# Nanobody binding to the MTTase N-terminal domain from Frankia alni

The target is the MTTase N-terminal domain of tRNA-2-methylthio-N(6)-dimethylallyladenosine synthase: RSYEVRTFGCQMNVHDSERLSGLLESAGYVPAPPGSEADVVVFNTCAVRENADNRLYGNLGQLVPVKKGHPGMQIAVGGCLAQKDRSTILDRAPWVDVVFGTHNLHRLPVLLERARH

The starting binder is a nanobody: EVQLVESGGGVVQPGGSLRLSCAASGFTFSDTAVYWYRQAAGIERELIASILFYGDTDYVKSVKGRFTISRDNSENTMYLQMNSLRAEDTGLYYCAKRRPRYDDGGYVRVSKEFYWGQGTLVTVSS

The site centres on a target loop, P94 to D97, and the neighbouring helices and strand. The binder's CDR1 meets target D91, R92 and P94, its CDR2 reaches target K68, R92 and W95, and its CDR3 makes backbone hydrogen bonds with target D97 and V99. Numbering is sequential along each chain and follows no antibody scheme. All structures and effects described here are computed predictions, not measurements.

## CDR3 along the target strand

Step 1 makes the binder mutations Y107I and V110G, which are predicted to be slightly beneficial for binding. Y107 lies against target F100 and N104. In the new, shifted pose, I107 meets target R86, S87 and L90 and takes over binder V108's backbone bond to target V99. G110 gives up the valine's contacts with target D97. The loop may sit better in this arrangement, and both mutations are kept.

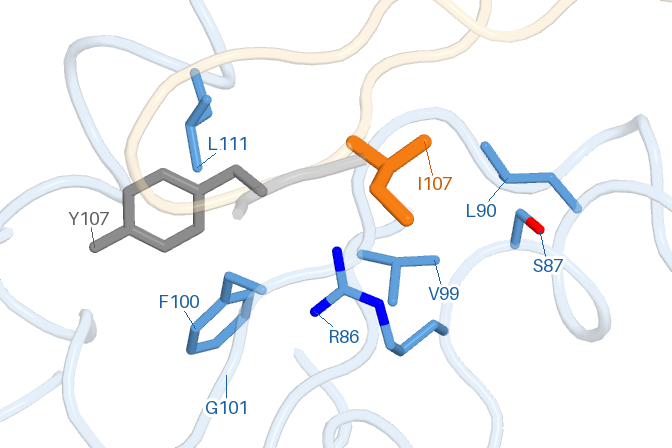
Y107I is shown near target L90, V99 and F100, with the old side chain gray, the new one orange and target residues blue. Each close-up shows one of several predicted models, with close polar atoms joined by dashes; the text goes by what most predictions agree on, which may be fewer bonds.

Step 2 adds Y102W, G106V and K112W, for which predicted binding is higher. Position 102 trades target S87 for Q83, R86 and G101. V106 nestles against target F100, N104, R107 and L111, where glycine only grazes the surface. W112 reaches target L90, while the lysine has no stable partner. Each plausibly buries more nonpolar surface, though their shares are unknown. This becomes the best design so far.

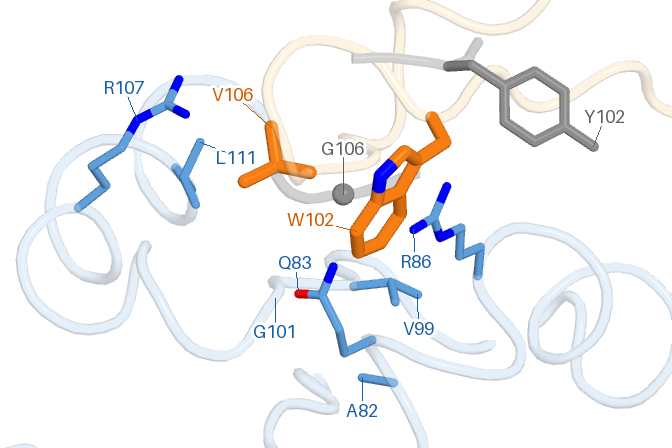
Y102W and G106V are shown near target Q83, R86, R107 and L111, with the old binder laid onto the new pose.

## The central target loop and its flanks

In step 3, with P100G, W102D and R109E, the modelled complex seems far more loosely bound. G100 loses most of the proline's contact with target S87 and L90, and D102 swaps the tryptophan's packing for a salt bridge to target R86. E109 places a negative charge beside target D97, the arginine's salt-bridge partner. Lost packing and repulsion may both contribute, and the mutations are dropped.

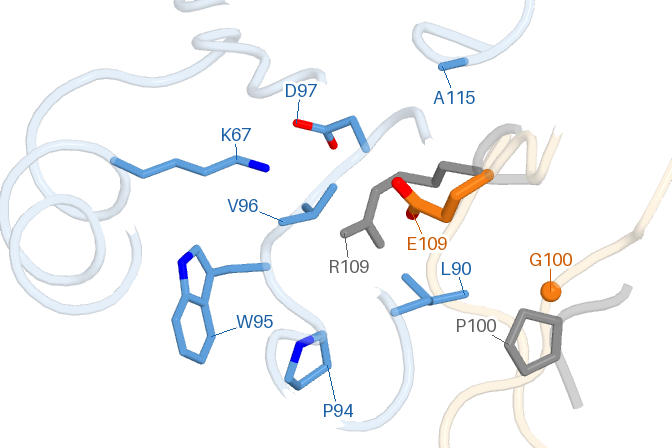
R109E and P100G are shown with target K67, L90 and D97.

Step 4 pairs F53Y with R109G and has a roughly neutral influence on predicted binding. Either ring at 53 rests against target R92. G109 keeps the backbone bond to target D97 but loses the salt bridge and the hydrogen bonds to target P94 and V96. The arginine side chain thus appears dispensable, perhaps because its closeness to the positive target K67 offsets those attractions. Neither mutation is kept.

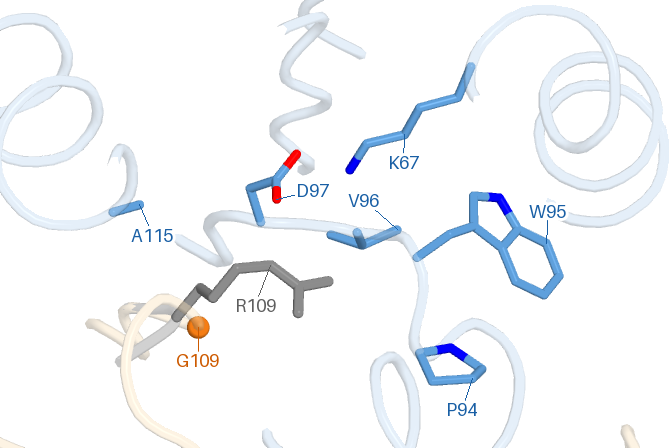
R109G is shown with target K67, P94, V96 and D97.

When it comes to step 5, with D58Y, W102Y and W112L, predicted binding gets far worse. The mutations remove the acid that pairs with target K68 and shrink the side chains lying against target Q83, R86, G101 and L90. The binder cannot be placed reliably, so its new contacts are unknown, and the step 2 design stands.

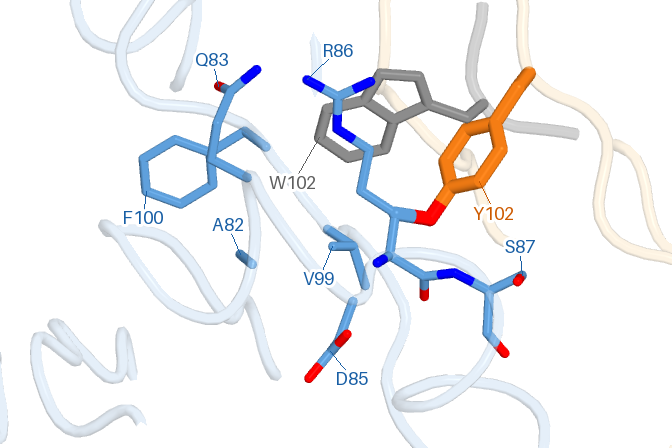
W102Y is shown with target Q83, R86 and S87.

Step 6 tries W102I, V106G and R109E, which are predicted to be very harmful to binding. No dependable pose emerges. The old contacts suggest that the binder loses packing around target R86 and F100 while bringing an acid toward target D97. The set is discarded.

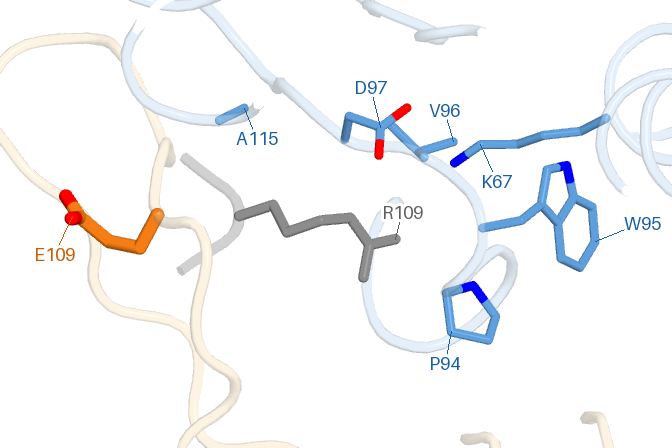
R109E is shown beside target K67 and the P94 to D97 loop.

For D56G, W102Y and R109E in step 7, computed binding is far lower, and none is retained. Binder D56 has no lasting target contact, so suspicion falls on the smaller ring near target R86 and the charge reversal near target D97. The pose is too uncertain to check either idea.

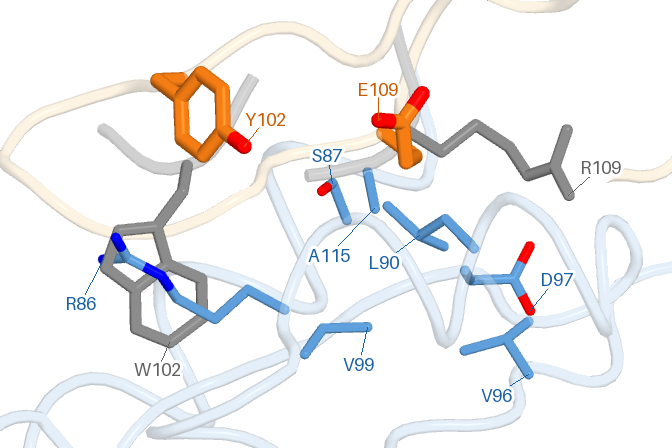
R109E and W102Y are shown with target R86, S87 and D97.

With G106 restored by V106G, alongside I107F and W112K, the modelled complex in step 8 seems more loosely bound. G106 only brushes target F100 and L111, and K112 lets go of target L90. F107 keeps the backbone bond to target V99 but lacks the isoleucine's packing against target L90 and V99. Binder W102 also loses target Q83 and R86. Thinner hydrophobic contact is a likely cause, and the mutations are dropped.

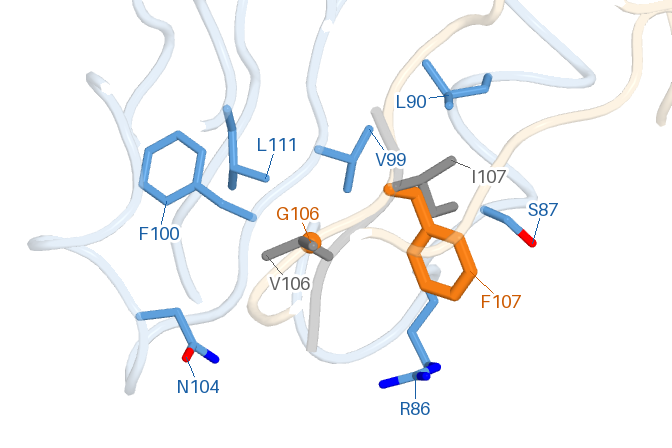
I107F and V106G are shown with target L90, V99, F100 and L111.

Step 9 combines V34M with R109G and has an essentially neutral influence on expected binding. Neither residue at 34 contacts the target steadily, and G109 again holds only the backbone bond to target D97. This supports the idea that the arginine's side chain adds little overall. Step 2 remains the best design so far.

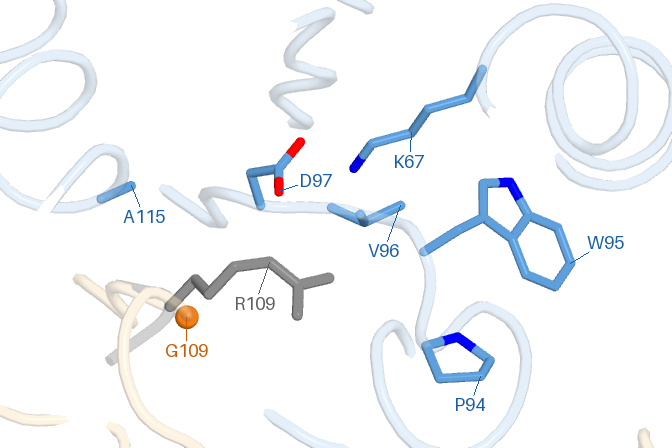
R109G is shown against target P94, V96 and D97.

## CDR1, CDR2 and CDR3 against the target helices

In step 10, with F29I and F53Y, predicted binding gets much worse, and neither is kept. Position 53 still meets target R92, and position 29 has no persistent target contact before or after. Elsewhere, binder D31 loses its packing against target R92, and binder D58 its salt bridge to target K68. Since F53Y is tolerated in step 4, F29I is the likelier cause, possibly by disturbing the internal support of CDR1.

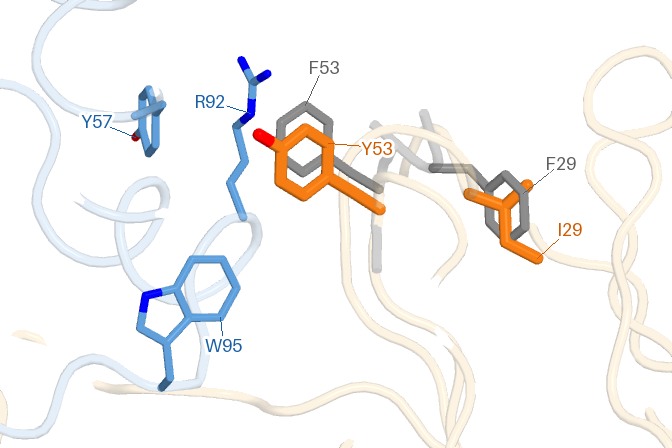
F53Y and F29I are shown with target Y57, R92 and W95.

Step 11 introduces D31Y, R98V and V108Y, which are computed to be very harmful to binding. Y31 still touches target R92 but carries no complementary charge, and V98 loses the arginine's hydrogen bond to the target P94 backbone. Y108 meets target L111, R114 and A115 as valine does, though its bulk may displace binder I107, which stops packing against target V99. The contacts single out no cause, and all three are dropped.

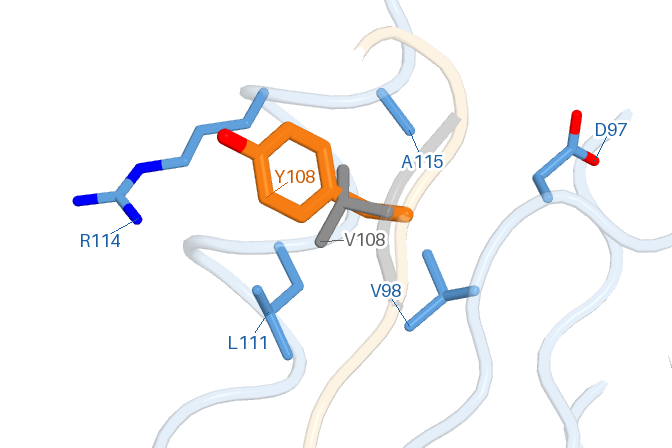
V108Y is shown with target L111, R114 and A115.

For K97R and V106H in step 12, predicted binding is much lower. Binder K97 pairs with target D91, and V106 fits between target F100 and L111. A larger, more polar histidine may suit that space poorly, or arginine may alter the salt bridge's geometry. There is no reliable pose to decide between them, and neither is kept.

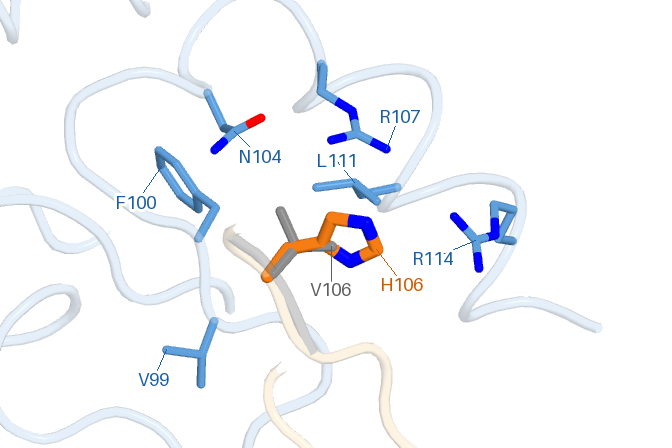
V106H is shown among target F100, N104, R107 and L111.

With V34M, F53Y and R98L in step 13, the modelled complex seems more tightly bound. Position 34 still lacks a stable target contact, and 53 stays against target R92. L98 replaces a hydrogen bond to target P94 with packing against it, and binder D31 regains a backbone bond to target R92. Leucine plausibly suits the nonpolar proline ring, although no variant isolates it. All three enter the best design so far.

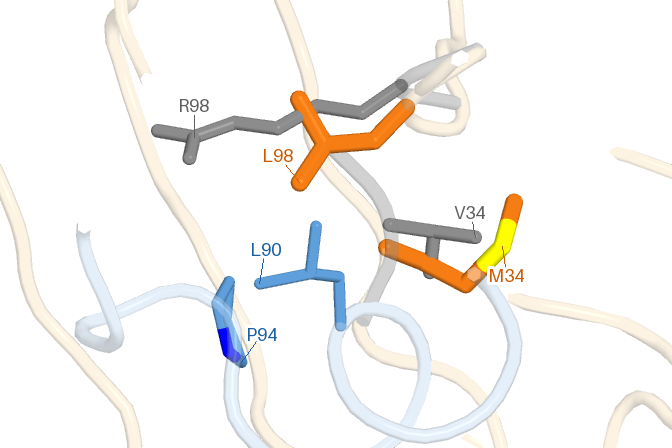
R98L and V34M are shown with target L90 and P94.

When step 14 adds T32R, D104Q and W112Y, expected binding gets far worse. R32 gains a salt bridge to target D91, but binder D31 and A33 lose their backbone bonds to target R92 and D91, and D31 also loses its salt bridge. Q104 forfeits the charge pairing with target R107, while Y112 still touches target L90. The new contacts apparently fail to repay these losses, and the set is discarded.

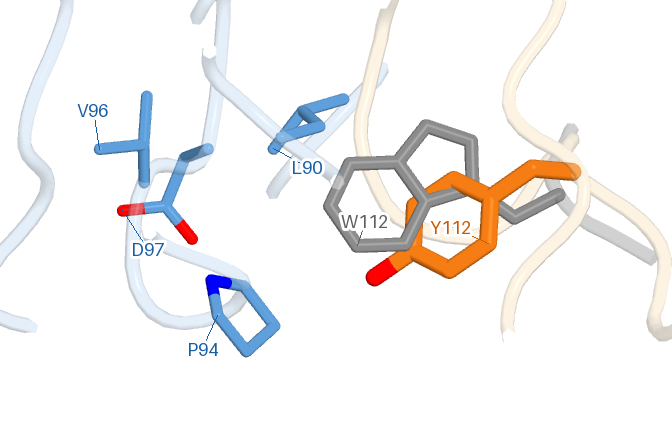
W112Y is shown with target L90, P94 and V96.

## The base and tip of CDR3

Step 15 makes L98G, G105N and I107L, which are predicted to harm binding greatly. G98 gives up the packing against target P94. N105 keeps the backbone bond to target G101 and adds a hydrogen bond to target Q83, while L107 retains target L90 and V99 but loses S87. Lost packing or altered loop flexibility could be responsible. None is carried forward.

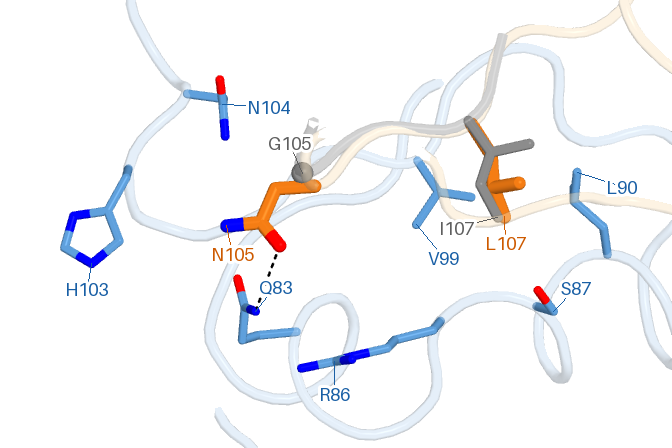
I107L and G105N are shown with target Q83, S87, L90 and V99.

For W102I and V106G in step 16, computed binding is far lower. I102 holds none of the tryptophan's contacts with target Q83, R86 and G101, and G106 merely skims the surface that valine covers. Binder L98 and P100 also lose contacts. New salt bridges from binder D103 to target R107 and R114 seem unable to replace this packing, and the pair is dropped.

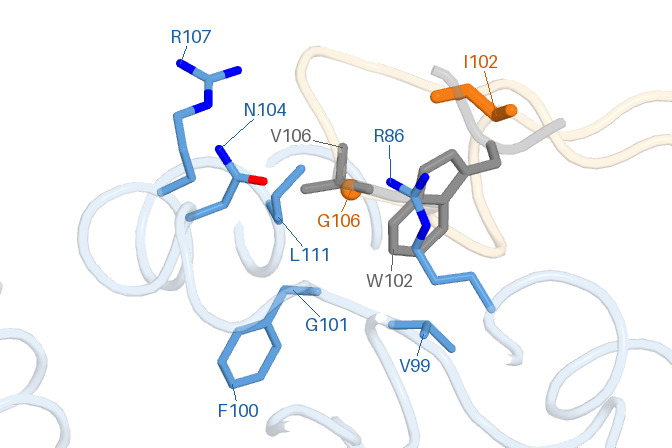
V106G and W102I are shown with target R86, F100, G101 and L111.

## The whole interface

The best design overall comes from step 13 and carries V34M, F53Y, R98L, Y102W, G106V, Y107I, V110G and K112W. It is predicted to bind far better than the start, with a confidently modelled interface.

Its sequence is: EVQLVESGGGVVQPGGSLRLSCAASGFTFSDTAMYWYRQAAGIERELIASILYYGDTDYVKSVKGRFTISRDNSENTMYLQMNSLRAEDTGLYYCAKLRPRWDDGVIVRGSWEFYWGQGTLVTVSS

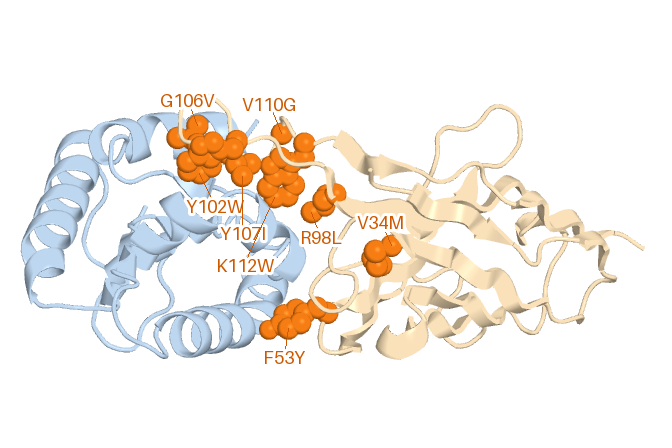
The final complex is shown with the target pale blue, the binder pale orange and the side chains that differ from the start as orange spheres.

The predictions favor a CDR3 that pairs its backbone with target D97, V99 and G101 and covers the surrounding surface with hydrophobic side chains. Because the mutations come in groups, individual preferences are inferences. They point to tryptophan at 102 against target Q83 and R86, a compact valine at 106 against target F100 and L111, isoleucine at 107 and tryptophan at 112 against target L90, and leucine at 98 against target P94. Around this core, binder D31, D58, K97 and D104 complement the charges of target R92, K68, D91 and R107, respectively.

Binder position 53 appears to accept phenylalanine or tyrosine, and 109 arginine or glycine. The predictions disfavor combinations that shrink the binder's W102, put glycine or histidine at 106, place an acid at 109, or disturb CDR1 at F29, D31 or T32. Extra salt bridges do not appear to compensate for lost packing or backbone pairing.